User: What surface of the circadian clock protein does this minibinder cover?

Target: MTAAAMEQDGYNLRLYVAGQTPKSVAALANLKKLCETHLPGRYTIEVIDLMKDPALAQRDQIVAIPTLIRQLPEPLKRIIGDLSNAEKVLVGLDIAPS

Starting binder: SEEEKKQLLEYFLIVEEVQDEVFKELKEEGHDYEGSDLEALSEEEKKEAIRRIRKKLRKKLKKRLKGAAPRFIPILAPPDEDQ

The predicted pose of the binder on its target:
Amino acid sequence: MTAAAMEQDGYNLRLYVAGQTPKSVAALANLKKLCETHLPGRYTIEVIDLMKDPALAQRDQIVAIPTLIRQLPEPLKRIIGDLSNAEKVLVGLDIAPS
Amino acid sequence: SEEEKKQLLEYFLIVEEVQDEVFKELKEEGHDYEGSDLEALSEEEKKEAIRRIRKKLRKKLKKRLKGAAPRFIPILAPPDEDQ
Repeated sequence: MTAAAMEQDGYNLRLYVAGQTPKSVAALANLKKLCETHLPGRYTIEVIDLMKDPALAQRDQIVAIPTLIRQLPEPLKRIIGDLSNAEKVLVGLDIAPS
Repeated sequence: SEEEKKQLLEYFLIVEEVQDEVFKELKEEGHDYEGSDLEALSEEEKKEAIRRIRKKLRKKLKKRLKGAAPRFIPILAPPDEDQ
């Protein structure tokens, strides 16, 4: 067991969306479902709405929407799209399926 | 304002349209980026995807968005302080 694993055992996730566009709504719903299925009790999701603060896209180097960022565990992961392919997203987040 | 919100929403809808077109093209070329970890891409792969998106977006914005696009457009944020 590493020191990093002892300090943090969860996933800190941030989802950048653009209001309620179809892709934004789908991405949040898909992310919630994926996390409840594979990470119950081990995740946080922060939703950043670029309609409310578009400058955050430049600050956080968002190049597509929706974008999911896994801040923890390190290293940072960045996944784009509506997250509809759950198996692919799990691979991108480095989460072992079941 | 309501006008600014409408322009920003239209901008994001155009962005999503451009992304779909570019990622579809790249997928046909063997590069399936949607849903994948973009941090694992080489710098050349990232630059090419961004270049295609920026080119198509600039073209569509000129045709479809009459007012000025918001300056800090999130999808094509300039790589540095040039713009």

Advisor: Its first helix lies across the target's Ala18, Leu50, Met51 and Ile65, beside polar Thr21 and Lys23. An acidic binder loop follows the target strand from Lys77 to Ile80. All structures and binding effects here are computed, and only experiments could confirm them.

User: What does Pro74→Val do to the binder?

Advisor: Predicted affinity is essentially unchanged. Proline grazes the target's Pro54 and valine grazes its Gln58, trading one marginal contact for another. The starting design remains the baseline, which only an improved mutant replaces.

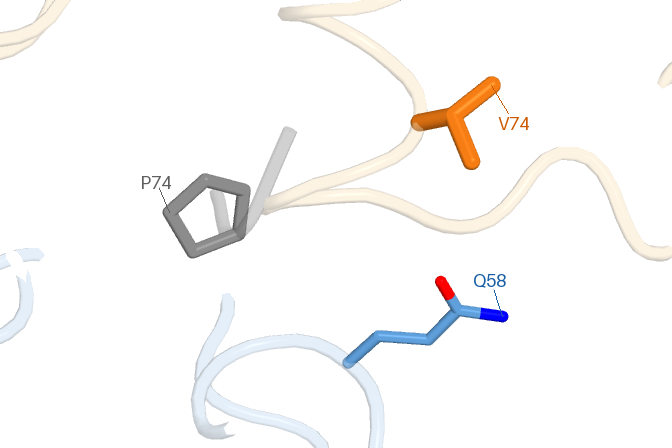
Pro74→Val near target Gln58, with the binders overlaid, the old side chain gray, the new one orange and target residues blue. The close-ups each come from a single predicted structure, whose polar contacts are dashed; the discussion ignores those that don't recur across predictions.

User: And Glu39→Gln?

Advisor: Predicted affinity is lower. Glutamate lies along the target's Leu76, Lys77 and Arg78, forming a salt bridge with the arginine. Neutral glutamine touches Ile79 instead and the binder shifts, suggesting that the charge helps position this loop.

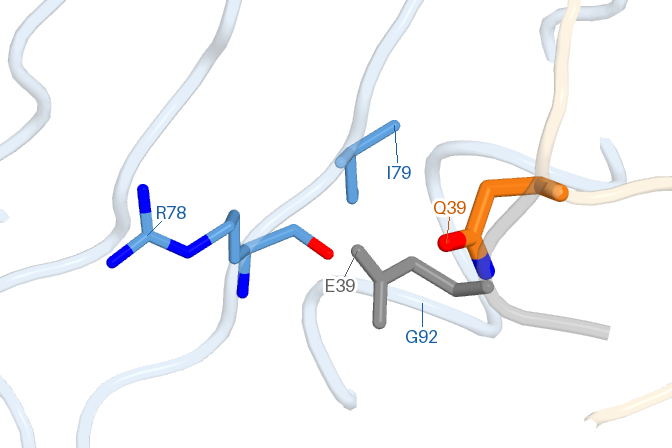
Glu39→Gln overlaid, with target Arg78, Ile79 and Gly92.

User: How about Glu16→Gln/Phe23→Tyr?

Advisor: This mutant has far lower predicted affinity. Originally, Glu16 hydrogen-bonds to the target's Thr21 and touches its Lys23 and Ile65, while Phe23 meets its Ile80. The mutant cannot be placed reliably, so its contacts are unknown and neither substitution can be singled out.

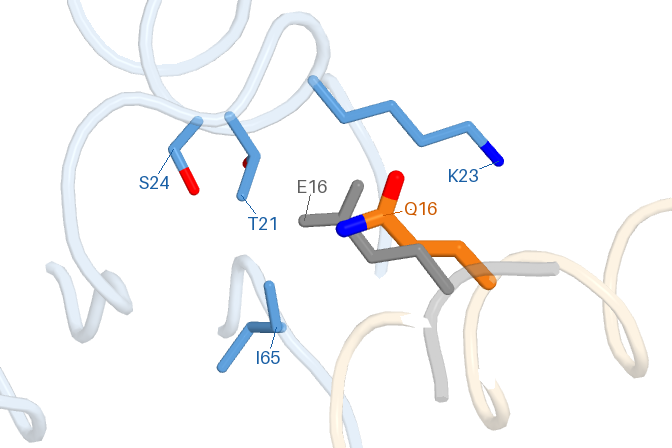
Glu16→Gln with target Thr21, Lys23, Ser24 and Ile65.

User: What about Phe12→Leu/Phe23→Tyr?

Advisor: Predicted affinity is much lower. Phe12 spans the target's Ala18, Leu50, Met51 and Ile65, whereas leucine reaches only Ala18 and Met51. Tyrosine keeps the contact with target Ile80, so suspicion falls on position 12, though the pair cannot prove it.

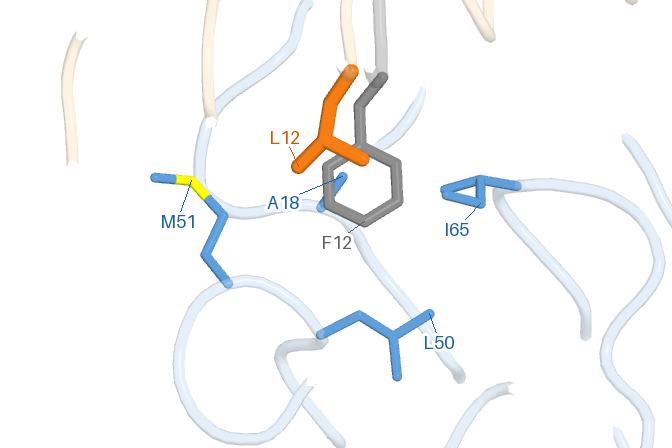
Phe12→Leu with target Ala18, Leu50, Met51 and Ile65.

User: What happens with Phe23→Trp/Lys24→Glu?

Advisor: Predicted affinity is higher, and this becomes the baseline. Tryptophan rests against the target's Ile80 as phenylalanine does, perhaps covering more nonpolar surface. Neither residue at position 24 makes lasting contact, but the charge reversal could still contribute.

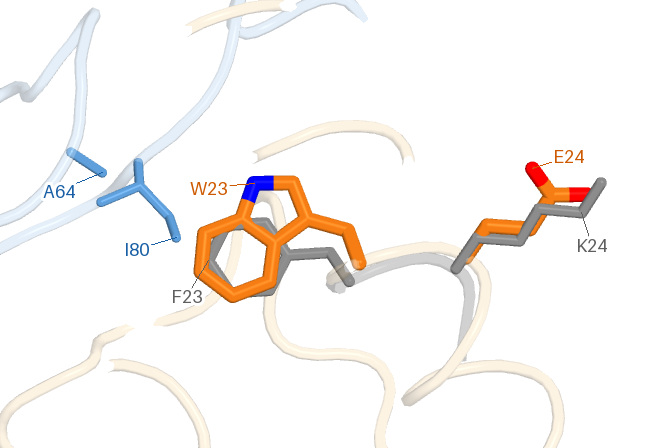
Phe23→Trp/Lys24→Glu with target Ala64 and Ile80.

User: And Glu16→Arg?

Advisor: The result is far lower predicted affinity. Arginine hydrogen-bonds to the backbone of the target's Ala18 and still touches Thr21, but gives up glutamate's hydrogen bond to Thr21 and its contacts with Lys23 and Ile65. A positive side chain probably fits poorly beside that lysine.

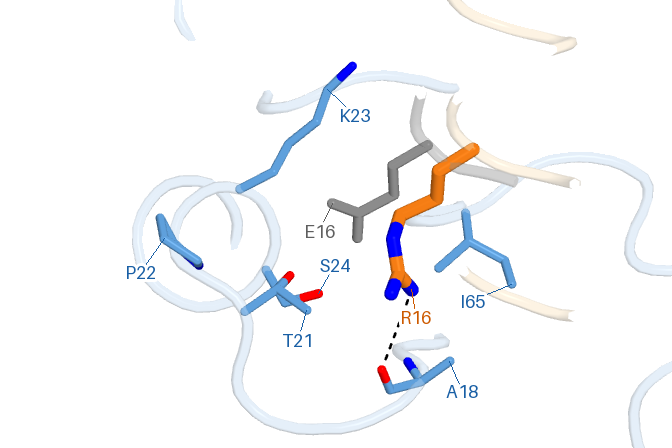
Glu16→Arg with target Ala18, Thr21, Lys23 and Ile65.

User: What does Phe12→Leu do alone?

Advisor: Predicted affinity is much lower even without the tyrosine. Leucine again misses the target's Leu50 and Ile65, and the binder's Val15 and Glu16 also lose Ile65. The smaller side chain apparently underfills the hydrophobic patch and loosens its neighbors.

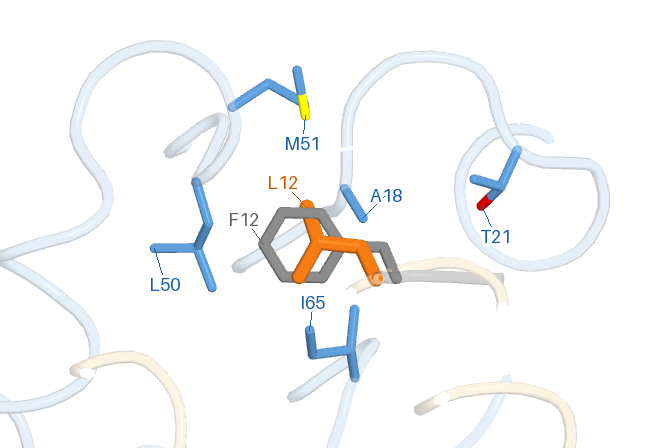
Phe12→Leu with target Ala18, Thr21, Leu50, Met51 and Ile65.

User: How does Glu16→Asp/Glu39→His fare?

Advisor: Its predicted affinity is far lower. Aspartate keeps the charge but is shorter, touching the target's Lys23 without reaching Thr21 or Ile65. Histidine loses the salt bridge to target Arg78 and only brushes Leu76. Either loss, or both, could be responsible.

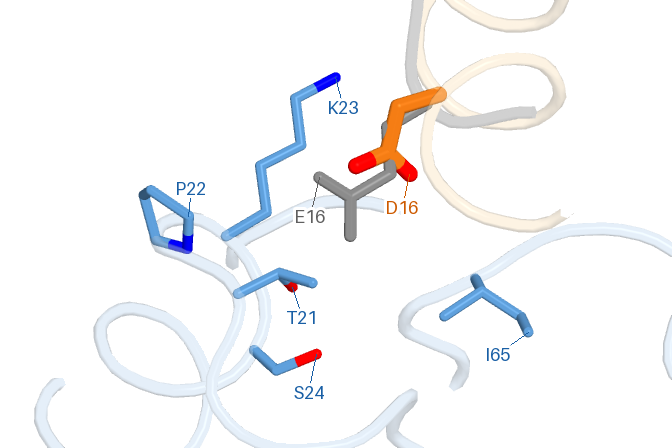
Glu16→Asp with target Thr21, Lys23, Ser24 and Ile65.

User: What about Phe12→Met?

Advisor: Methionine gives much lower predicted affinity. It retains the target's Ala18, Met51 and Ile65 but misses Leu50, as leucine does. Hydrophobicity alone seems insufficient, and the broad, rigid ring probably matters.

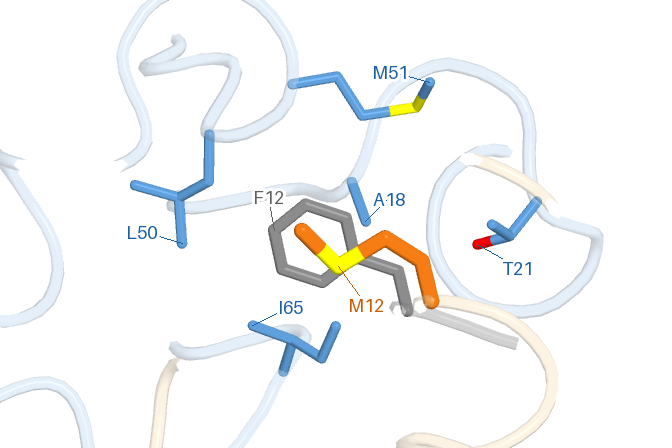
Phe12→Met with target Ala18, Leu50, Met51 and Ile65.

User: And Trp23→Leu/Ala77→Phe?

Advisor: Predicted affinity is lower. Leucine loses tryptophan's contact with the target's Ile80, and phenylalanine loses alanine's light touch on Ile62 and Val63. The binder also moves, breaking the salt bridge from its Asp32 to target Lys88. The substitutions' effects cannot be separated.

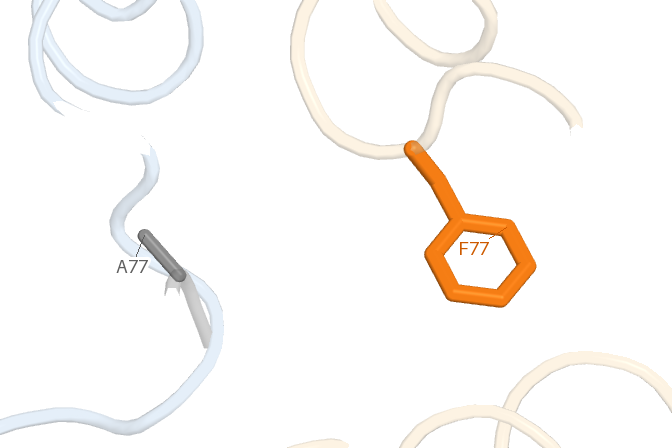
Ala77→Phe overlaid, with no target residue close enough to draw.

User: What comes of Gln19→Phe/Ala77→Tyr?

Advisor: Predicted affinity ends up far lower. Glutamine lies against the target's Ala64 and Ile65 and hydrogen-bonds to the Ile65 backbone, a bond phenylalanine's ring cannot make. The binder sits differently, with Phe19 on target Ile80 and Tyr77 off the surface. The lost bond may matter, but so may the bulk at 77.

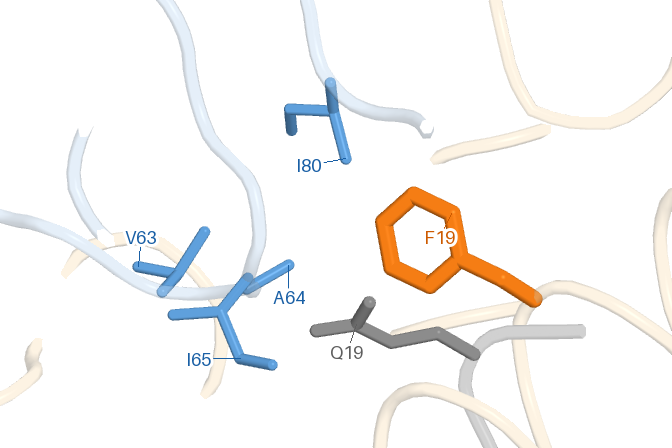
Gln19→Phe with target Val63, Ala64, Ile65 and Ile80.

User: How about Ala69→Leu/Pro70→Leu?

Advisor: This pair has higher predicted affinity and is carried forward. Neither position touches the target consistently, before or after, so contacts do not explain it. The leucines might steady the binder's third helix.

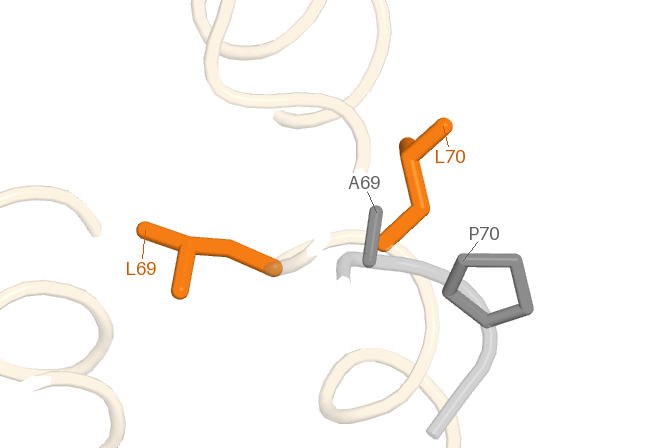
Ala69→Leu/Pro70→Leu, with no target residue close enough to draw.

User: And Phe12→Gln/Tyr33→Asp?

Advisor: Predicted affinity is far lower. No dependable binding arrangement emerges. Phe12 normally covers the hydrophobic patch, while Tyr33 only skims the target's Ile80. Polar glutamine at 12 is the likelier cause, although Asp33 may contribute.

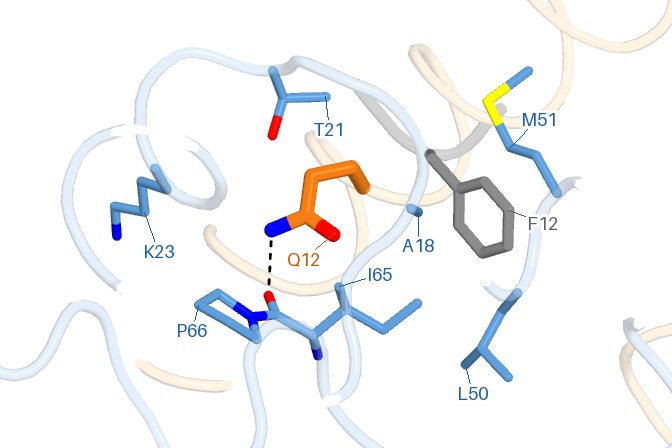
Phe12→Gln with target Ala18, Leu50, Met51 and Ile65.

User: What does Ala40→Ser do?

Advisor: Predicted affinity is higher, so the baseline takes on Ser40. Neither residue holds a target contact. Elsewhere, the binder's Gln19, Trp23 and Ile53 gain contacts with the target's Ile65, Ala64 and Val63, respectively, while its Glu34 leaves Gly81. The effect is presumably indirect, perhaps through loop shape.

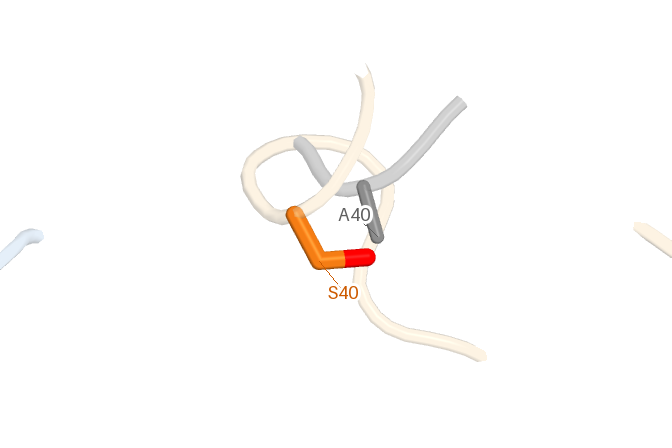
Ala40→Ser, with no target residue close enough to draw.

User: What about Gly35→Gln/Asp82→Glu?

Advisor: Predicted affinity stays about level, and the baseline stands. Glutamine keeps glycine's backbone hydrogen bond with the target's Ile80 and adds bonds to its Asp82 and the backbone of Leu83 and Ser84. The binder's own residue 82 stays off the interface. The added bonds may merely replace bonds to water.

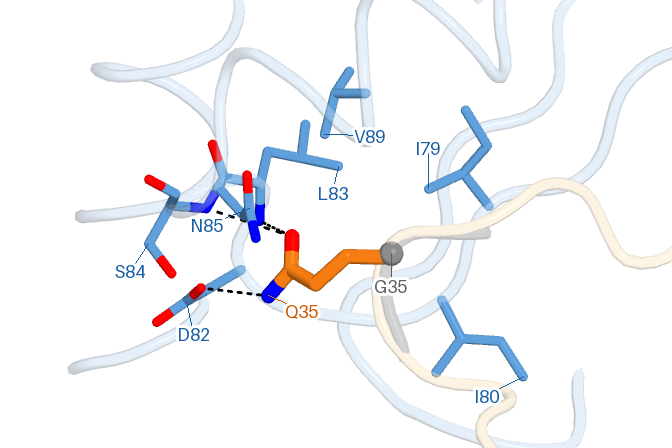
Gly35→Gln with target Ile80, Asp82, Leu83, Ser84 and Asn85.

User: And Leu8→Arg/Leu38→Asp?

Advisor: Here predicted affinity is much lower. Arginine keeps leucine's contact with the target's Met51, adding a hydrogen bond to its backbone and a contact with Pro54. Asp38 loses both the backbone bond with target Arg78 and the contact with Ile80. That points toward position 38, without isolating it.

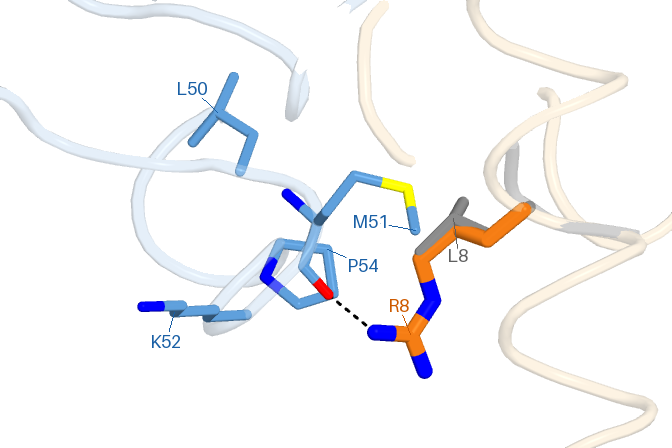
Leu8→Arg with target Leu50, Met51, Lys52 and Pro54.

User: How does Ile50→Tyr compare?

Advisor: Lower predicted affinity follows. Isoleucine, in the binder's second helix, meets the target's Val63, and tyrosine does not. The binder's Gln19 and Trp23 also lose contacts with target Ile65 and Ala64, so the larger ring may disturb the surrounding fit.

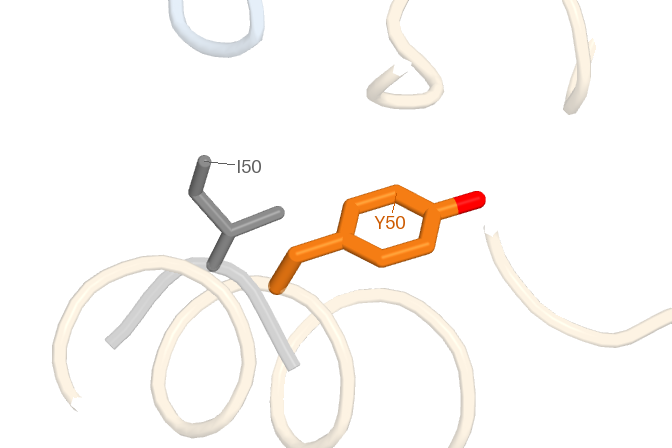
Ile50→Tyr overlaid, with no target residue close enough to draw.

User: What about Leu9→Phe?

Advisor: Predicted affinity hardly moves, so leucine stays. Phenylalanine keeps the contact with the target's Met51 and also reaches Gln20 and Thr21, polar residues that may offer a ring little.

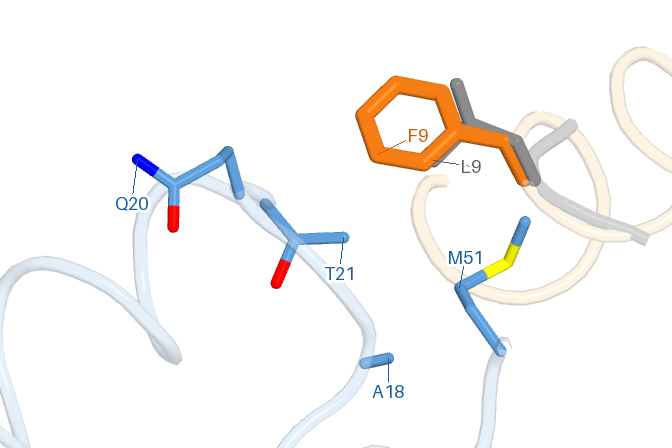
Leu9→Phe with target Ala18, Gln20, Thr21 and Met51.

User: And Ser36→Asn?

Advisor: Predicted affinity is about the same, and serine is retained. Both small polar residues only skim the target's Arg78, Ile79, Ile80 and Lys88.

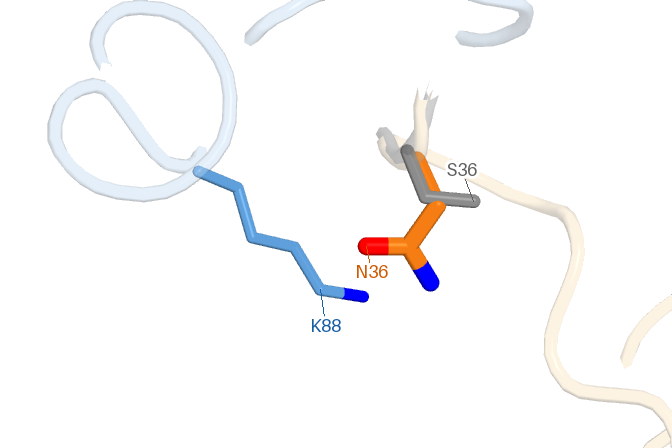
Ser36→Asn with target Lys88.

User: Which design is best overall, and what does this target want?

Advisor: The best carries Phe23→Trp/Lys24→Glu/Ala40→Ser/Ala69→Leu/Pro70→Leu, with a confidently modelled interface and far higher predicted affinity than the start.

Final binder: SEEEKKQLLEYFLIVEEVQDEVWEELKEEGHDYEGSDLESLSEEEKKEAIRRIRKKLRKKLKKRLKGALLRFIPILAPPDEDQ

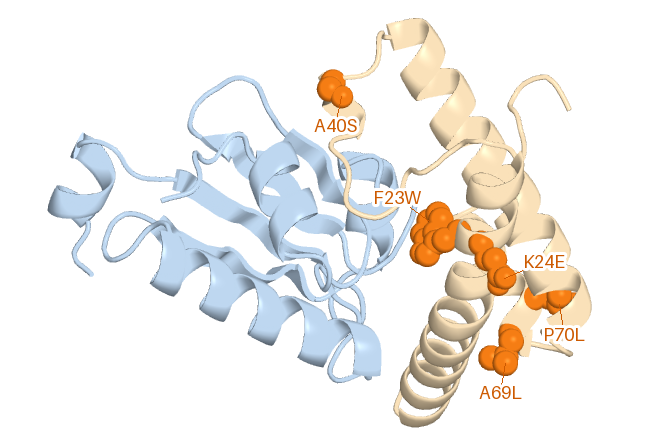
The final complex, with the target pale blue, the binder pale orange and changed side chains as orange spheres.

The predictions favor phenylalanine at binder position 12 over the target's hydrophobic patch, glutamate at 16 beside target Thr21 and Lys23, glutamate at 39 against target Arg78, and isoleucine at 50 on target Val63. Paired substitutions more tentatively support hydrogen-bonding glutamine at 19, and tryptophan at 23 and leucine at 38 around target Ile80. Ser40 and the Leu69/Leu70 pair appear to help indirectly, while positions 9, 35, 36 and 74 tolerate the replacements tried without benefit.

They argue against nonaromatic residues at 12, a positive charge at 16, a neutral residue at 39 and tyrosine at 50, and possibly against a shorter acid at 16, aspartate at 38 and large rings at 19 or 77.